# A nanobody against phosphoribosyl-ATP pyrophosphatase

The starting design is a nanobody that lies across a largely helical face of phosphoribosyl-ATP pyrophosphatase, an enzyme of histidine biosynthesis. All structures and changes in binding described here are computed, not measured.

Target: MTSSSTILQRLTQTIEARKSADPAHSYIAKLLSSNEDKVLKKIAEEAAETIMACKDNDREQIIYETADLWFHCLIMLARHDISPEAILSELERREGVSGIEEKLSRSQNQPEPTKAE

Starting nanobody: QVQLQESGGGLVQAGGSLRLSCAASGNHFERLEYGWYRQAPGKEREFVAGIYKDSTNYADSVKGRFTISRDNAKNTVYLQMNSLKPEDTAVYYCAADNLYNLEQYWGQGTQVTVSS

In silico complex, binder last:
Amino acid sequence: MTSSSTILQRLTQTIEARKSADPAHSYIAKLLSSNEDKVLKKIAEEAAETIMACKDNDREQIIYETADLWFHCLIMLARHDISPEAILSELERREGVSGIEEKLSRSQNQPEPTKAE
Amino acid sequence: QVQLQESGGGLVQAGGSLRLSCAASGNHFERLEYGWYRQAPGKEREFVAGIYKDSTNYADSVKGRFTISRDNAKNTVYLQMNSLKPEDTAVYYCAADNLYNLEQYWGQGTQVTVSS
């Protein structure tokens, strides 16, 4: 691991290591091995806690609950063998979608313009 | 960086009750997952109960008899043990895990002896 590894990379490594842990001994291992509805329910609960923190205008609680929400999303992604880098790449695609990608998408959805137009 | 100290062990008659305490010192008490483990002579250490926030989990052998809880104000985790059996005789250890890395901390243990 390089000294420049991101917090997302380190958290992913921790979650992956917990895949082999005994679910009776580890909260993360339980979420990774049990019915997927458990982690999905936790994501919904943490999203609601984030909303409540915003309604309370509590800066520290907003940060806390958002971090908890993101962490449970990482666990959900790990259940599907999706690295967080795939999410970051998708966001970069949306941010850095250049004229090239946008043009290709438009060409697929539009008939080619003709001179008779 | 986290220190754990168990207390509350002792000798009790079968059918009796004990409450174990695990006092945690150090940073980040609320961020850790806590568990109780036990080890009988000549046997491997086994999981008893765990708690993270409001989520609890129990070994099948203790479900319905033992209850794990936490008091964030006192930085303390409890194991309430009811309907004790001689098979519950063991050294009970408190453990804490950091969810965000692989660090784990252990107490020194407290003896529980259940007489028949």
């Amino acid at each position: 691991m390089t000294s420049s590894s991101t917090i997302l990379q380190r958290l992913t490594q921790t979650i992956e290591a917990r895949k082999s842990a005994d679910p009776a001994h580890s909260y993360i291992a339980k979420l990774l091995s049990s019915n997927e509805d458990k982690v999905l329910k936790k994501i919904a609960e943490e999203a609601a806690e984030t909303i409540m923190a915003c309604k309370d205008n509590d800066r520290e609680q907003i940060i806390y609950e958002t971090a908890d929400l993101w962490f449970h999303c990482l666990i959900m992604l790990a259940r599907h063998d999706i690295s967080p880098e795939a999410i970051l790449s998708e966001l970069e695609r949306r941010e850095g979608v250049s004229g090239i990608e946008e043009k290709l998408s438009r060409s697929q959805n539009q008939p080619e313009p003709t001179k008779a137009e | 960086q986290v220190q754990l100290q168990e207390s509350g062990g002792g000798l009790v008659q079968a059918g009796g009750s004990l409450r174990l305490s695990c006092a945690a010192s150090g940073n980040h008490f609320e961020r850790l997952e806590y568990g109780w483990y036990r080890q009988a002579p000549g046997k491997e250490r086994e999981f008893v109960a765990g708690i993270y926030k409001d989520s609890t989990n129990y070994a099948d052998s203790v479900k319905g008899r033992f209850t794990i809880s936490r008091d964030n104000a006192k930085n303390t985790v409890y194991l309430q043990m009811n309907s004790l059996k001689p098979e519950d005789t063991a050294v009970y250890y408190c453990a804490a895990d950091n969810l965000y890395n692989l660090e784990q901390y252990w107490g020194q243990g407290t003896q529980v002896t259940v007489s028949s």

Numbering is sequential along each chain and follows no antibody scheme.

In CDR3, L99 rests against target Y27, I28 and F71, Y100 against target L11 and F71, and L102 against target A17 and R18. The same loop's backbone hydrogen-bonds to target T14 and R18. The binder's E33, Y52 and S55 gather around target Y27, while its K53 forms a salt bridge with target D68. Binder Y37, F47 and N57 meet the target loop at A24 and H25.

Each mutant is built on, and compared with, the template, meaning the best design so far.

## CDR2 and its neighbours

The short version for Y52→E + S55→N + N57→D + L102→F: likely much worse binding. The mutant cannot be placed reliably, so its contacts are unknown. Replacing binder Y52 with a carboxylate removes a ring from beside target Y27, a plausible cost, though the other mutations may contribute.

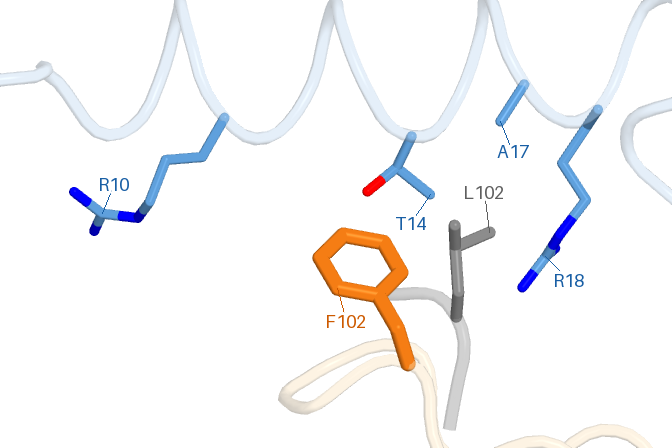
L102→F is overlaid on the template's pose near target T14, A17 and R18, with the old side chain gray, the new one orange and target residues blue. Throughout, dashed lines are the polar contacts of just the one model drawn; the text counts only contacts that most of the models share.

By the model's reckoning, Y52→L + S55→K + N57→Y binds far more weakly than the template. No dependable pose emerges. Binder Y52 and S55 both lean on target Y27 in the template, and N57 hydrogen-bonds to the backbone of target A24. Lysine at 55 may also be repelled by the target's nearby lysines.

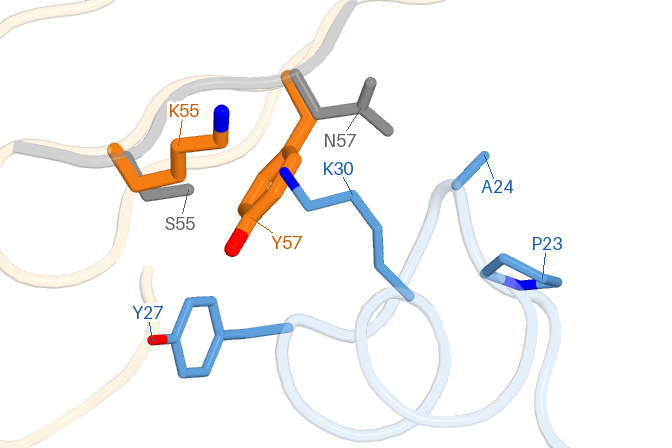
S55→K and N57→Y are overlaid on the template's pose near target A24, Y27 and K30.

With K53→R + D97→L, engagement with the target likely remains steady. Arginine's broad guanidinium group extends the binder's salt bridging from target D68 to E46 and E65, while binder L97 only grazes target R18. Elsewhere some contacts form and others lapse, including binder N101's backbone hydrogen bond to target R18, which may offset any gain. The template stays.

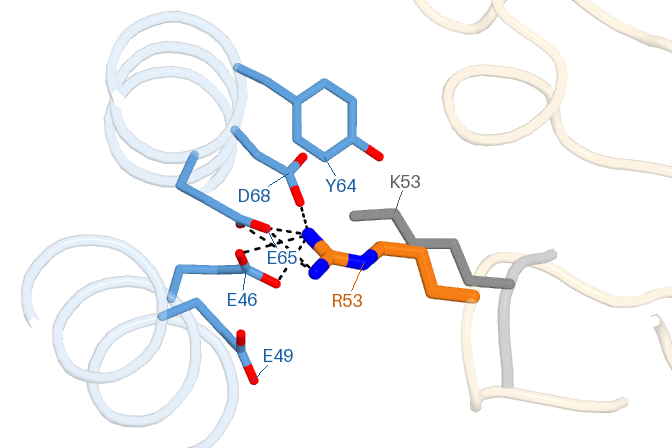
K53→R is shown with target E46, E65 and D68.

## CDR3 and the surface around target F71

The predicted effect of S55→L + L99→I + Y100→G + L102→M on binding is a large reduction. The model finds no convincing arrangement. Glycine removes the ring that covers target L11 and F71, and isoleucine branches closer to the backbone than leucine, so the nonpolar fit of CDR3 may suffer.

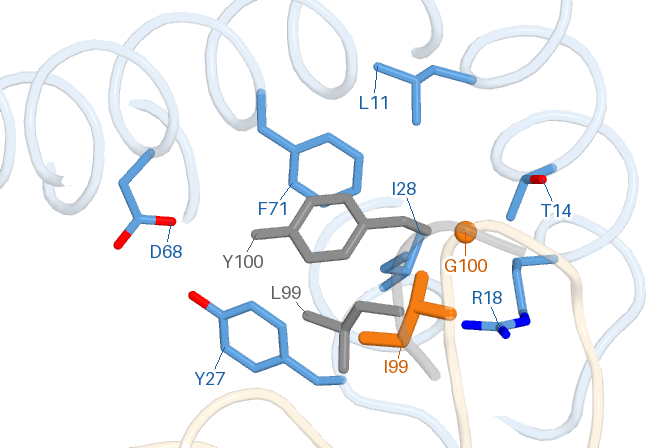
L99→I and Y100→G are overlaid on the template's pose near target L11, I28 and F71.

The model estimates that S55→M + Y100→A greatly diminishes binding. The pose is again unresolved. Alanine is probably too short to cover target L11 and F71 as tyrosine does, and methionine adds nonpolar bulk near target lysines. Either could be responsible.

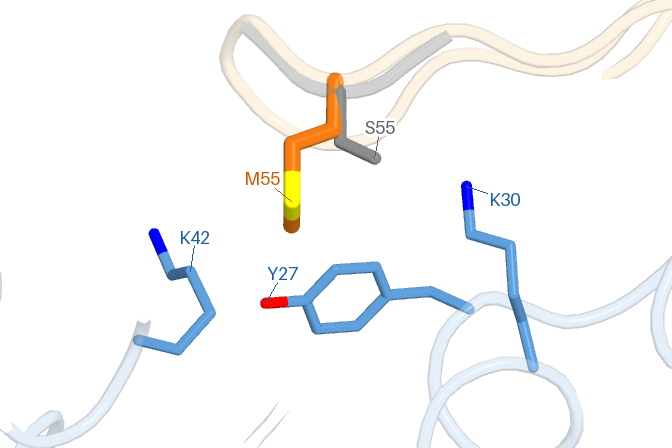
S55→M is overlaid on the template's pose near target Y27, K30 and K42.

As far as binding goes, Y52→A + K53→R + N98→Q + L99→G is predicted to be highly detrimental. No pose can be trusted. Arginine at 53 has already been tolerated, so suspicion falls on the rest, particularly the loss of binder Y52 and L99, which both touch target Y27.

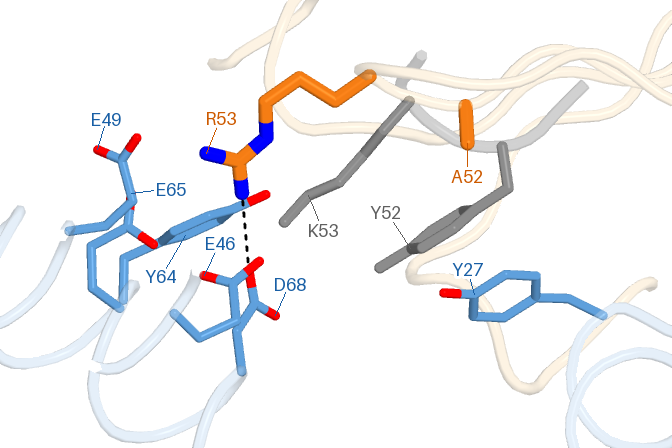
K53→R and Y52→A are shown with target Y27, E46, E65 and D68.

The short version for Y100→I + L102→Y: likely far worse binding. The mutant has no well-defined placement. Isoleucine keeps position 100 hydrophobic but lacks a flat ring to lay against target F71, and tyrosine may be too large for the leucine's place beside target A17 and R18.

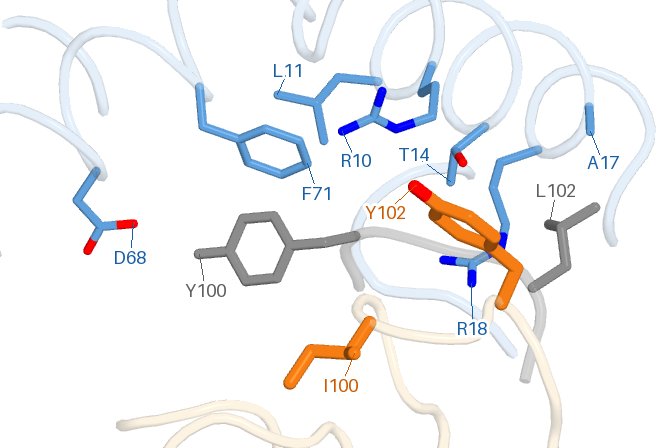
L102→Y and Y100→I are overlaid on the template's pose near target L11, A17, R18 and F71.

## The charged patches and target Y64

By the model's reckoning, E30→Q + K53→R + S55→D + D97→L is a stronger binder than the template. Binder R53 bridges to target E46, E65 and D68 and lies against Y64. Binder D55 keeps the contact with target Y27 and adds salt bridges to K30 and K38. Binder Q30 rests on target Y64 and makes a backbone hydrogen bond with it, while L97 brushes target R18.

Since K53→R + D97→L alone appears neutral, the gain points to E30→Q, S55→D or both, at least in this combination. Each makes electrostatic sense: one removes a negative charge near an acidic patch, and the other places one among lysines. This mutant becomes the template.

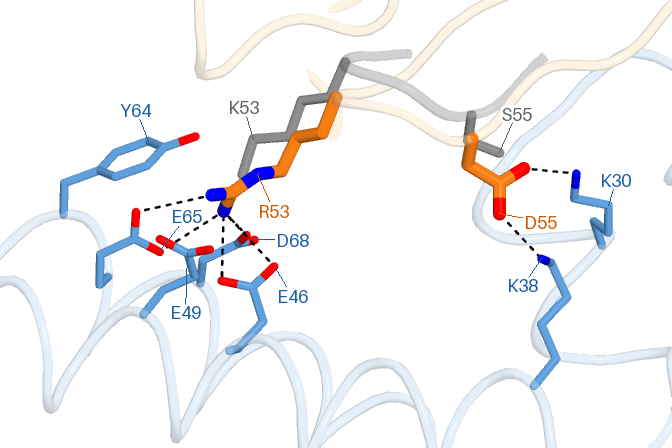
K53→R and S55→D are shown with target K30, K38, E46, E65 and D68.

With R31→I + N57→W, engagement likely intensifies. Binder I31 touches target Y64 as the arginine did. Binder N57, by now only skimming the target, gives way to a broad indole that lies against target Y27 and K30, and binder D55 gains contact with target K42. The added buried surface may explain the gain, although the tryptophan is not tested alone. Both mutations are carried forward.

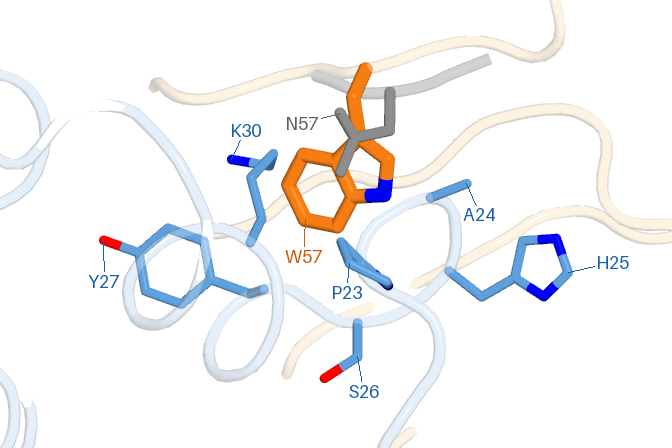
N57→W is shown beside the target's P23 to Y27 stretch and K30.

## The rim and the CDR2 contacts

The predicted effect of H28→N + E103→K + Q104→E on binding is neutral. None of these binder positions holds a lasting contact before or after mutation, which may be why even a charge reversal passes unnoticed. The template is unchanged.

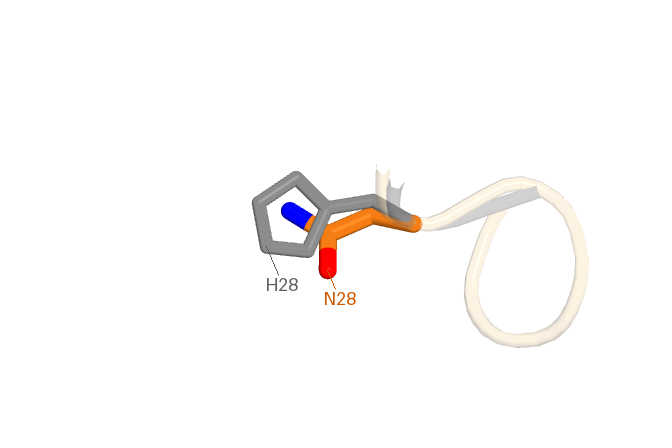
H28→N is shown, with no target residue close enough to draw.

The model estimates that I31→Y + Y52→L + R53→K + D55→M sharply weakens binding. It offers no reliable pose. In the template, binder Y52 now hydrogen-bonds to target D68 and binder D55 pairs with target K42. Leucine and methionine can do neither, and lysine may span the acidic patch less fully than arginine.

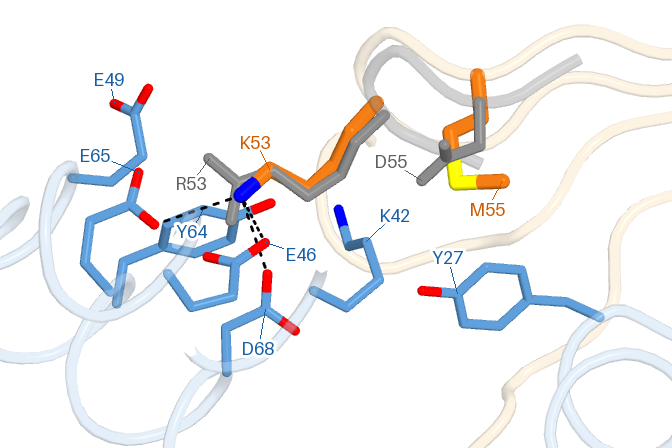
R53→K and D55→M are shown with target Y27, K42, E46, E65 and D68.

As far as binding goes, H28→N + T56→E + E103→K is expected to be neutral. Although binder position 56 sits between contacting residues, neither threonine nor glutamate there engages the target consistently. The other positions also stay clear, and the template stands.

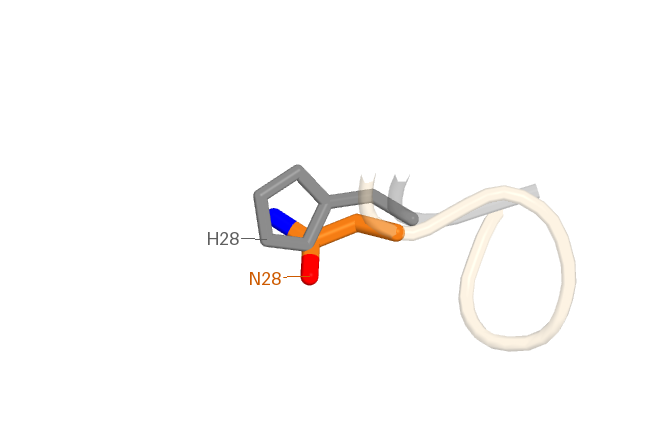
H28→N appears without any target residue in drawing range.

The short version for H28→N + L32→Y + Q104→E: likely better binding. The contacts do not explain this, since none of these residues settles against the target and binder I31 loses its hold on target Y64. L32→Y is the only mutation absent from the earlier neutral mutants and might influence the shape of CDR1, but it is never isolated. All three enter the template.

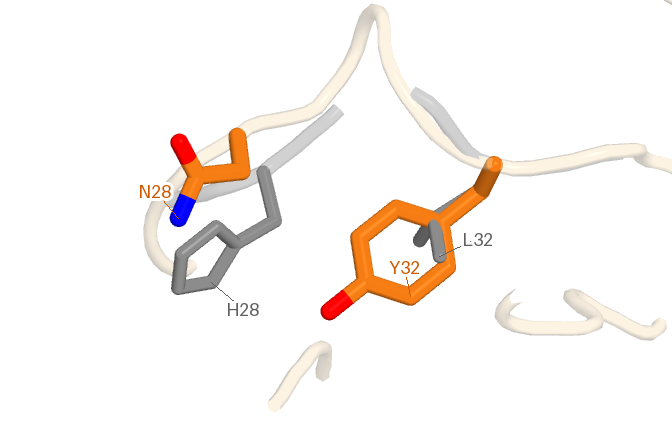
H28→N and L32→Y are shown, with no target residue near enough to include.

## The loops around target Y27, Y64 and R18

By the model's reckoning, Q30→Y + Y52→H + R53→Y + L102→Q is a much weaker binder than the template. Binder Y53 hydrogen-bonds to target Y64 and D68, but cannot make arginine's salt bridges. Binder H52 keeps target Y27 and loses D68, while binder Y30 loses the backbone hydrogen bond to target Y64. Binder Q102 adds a hydrogen bond to target R18. New neutral bonds apparently fail to make up for the lost interactions.

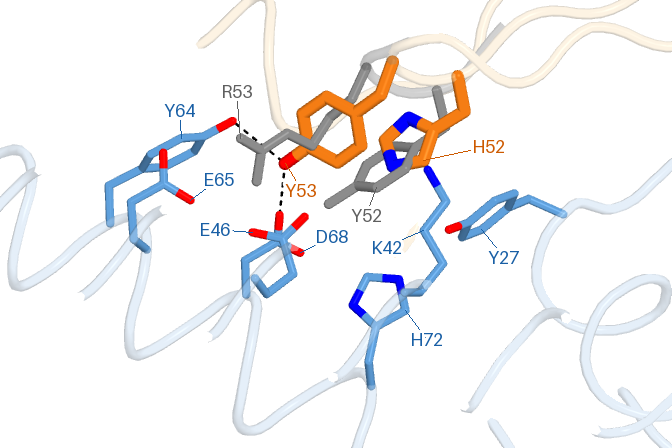
R53→Y and Y52→H are shown with target Y27, E46, Y64, E65 and D68.

With R53→L + D55→Y + N101→L, engagement likely fades severely. The model cannot settle on a pose. Binder N101 hardly reaches target T14, so the likelier cause is the removal of both charges that complement the target's acidic patch and K42.

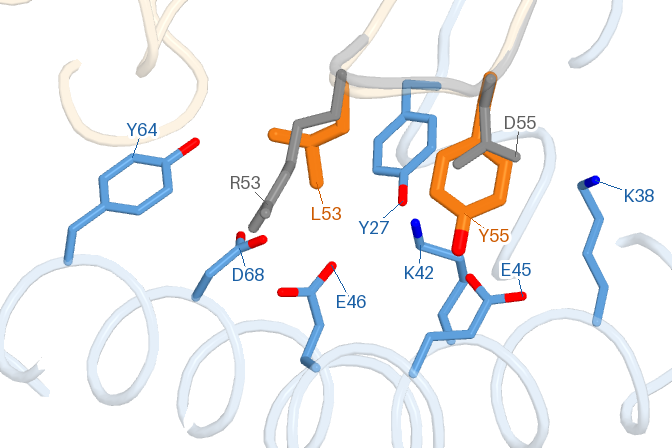
D55→Y and R53→L are overlaid on the template's pose near target K38, K42, E46 and D68.

The predicted effect of D55→E + L99→F + L102→F is a large reduction in binding. Contacts persist: binder E55 shifts its salt bridge from target K42 to K38, binder F99 adds target Y27 to I28 and F71, and binder F102 trades target T14 for A17. These changes do not account for so large a loss, though the bigger side chains may fit less comfortably.

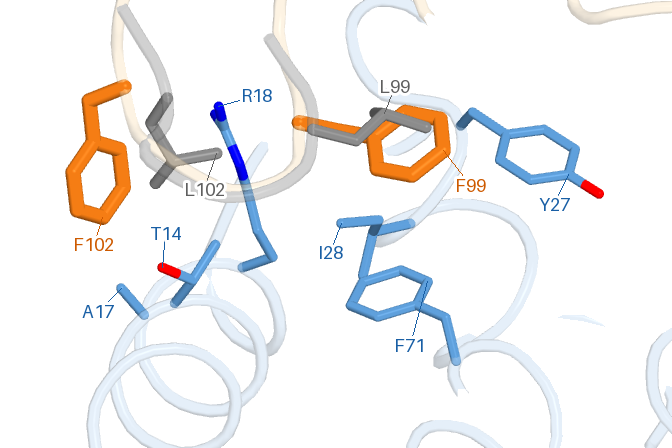
L99→F and L102→F are shown with target T14, A17, R18, Y27, I28 and F71.

The model estimates that E33→Y + L97→F diminishes binding. Binder Y33 hydrogen-bonds to target K30, giving up glutamate's bond to the backbone of target Y27, and binder F97 reaches target H25. Framework contacts rearrange, while binder D55 loses target Y27 and binder L99 loses target I28. The new rings seem to gain contacts at their neighbours' expense.

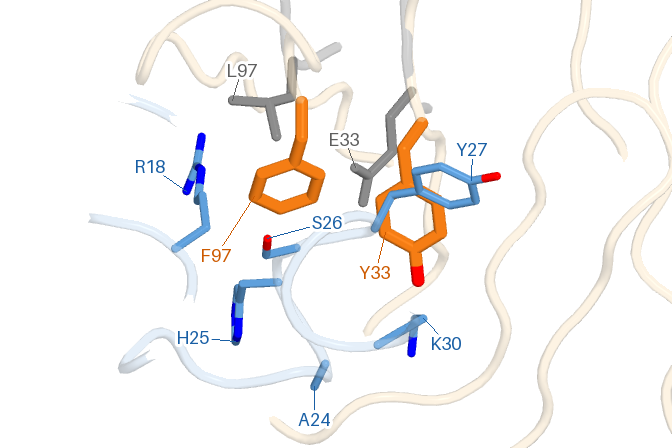
E33→Y and L97→F are shown with target R18, H25, Y27 and K30.

As far as binding goes, Q30→M + W57→S + L97→E is predicted to be neutral. Binder M30 preserves glutamine's contacts with target Y64. Serine gives up tryptophan's cover of target Y27 and K30, but binder E97 forms a salt bridge with target R18, and binder D55 and T56 pick up target K30. Polar gains may balance the lost surface. The template is retained.

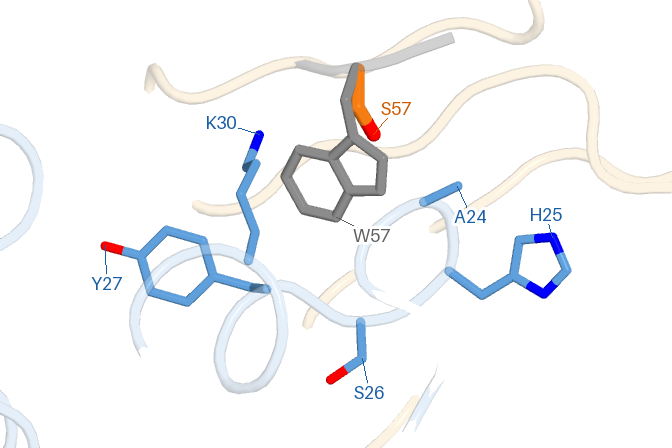
W57→S is shown with target A24, Y27 and K30.

## The interface as a whole

The best design carries H28→N + E30→Q + R31→I + L32→Y + K53→R + S55→D + N57→W + D97→L + Q104→E. It is predicted to bind far better than the start, with moderate confidence in the modelled interface.

Final nanobody: QVQLQESGGGLVQAGGSLRLSCAASGNNFQIYEYGWYRQAPGKEREFVAGIYRDDTWYADSVKGRFTISRDNAKNTVYLQMNSLKPEDTAVYYCAALNLYNLEEYWGQGTQVTVSS

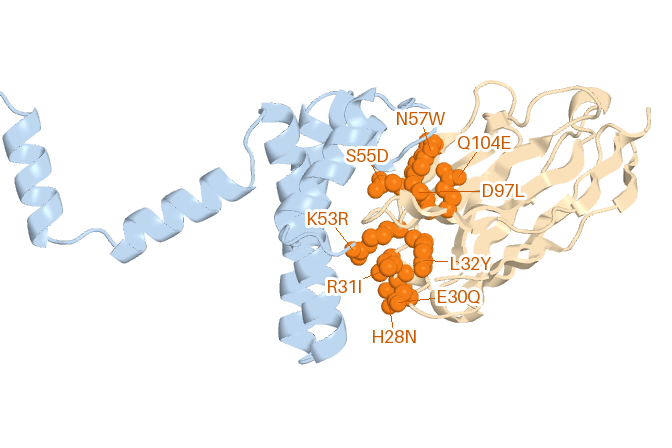
The final complex shows the target in pale blue and the binder in pale orange, with side chains that differ from the start as orange spheres.

The predictions favor keeping binder L99, Y100 and L102 over the target surface formed by L11, T14, R18, I28 and F71. In CDR2 they favor tyrosine at 52 to touch target Y27 and hydrogen-bond to D68, arginine at 53 for target E46, E65 and D68, and aspartate at 55 near target K42 and its neighbouring lysines. Binder E33 suits the backbone of target Y27.

There is more latitude at binder position 30, where glutamine or methionine meets target Y64, and at 57, where tryptophan covers target Y27 and K30 but serine is tolerated alongside other changes. Positions 56 and 103 appear permissive.

The predictions disfavor shrinking or enlarging the nonpolar CDR3 side chains, replacing Y52, stripping the charges from 53 and 55, and placing rings at 33 and 97 together. Because every mutant combines mutations, these preferences are inferences from recurring patterns.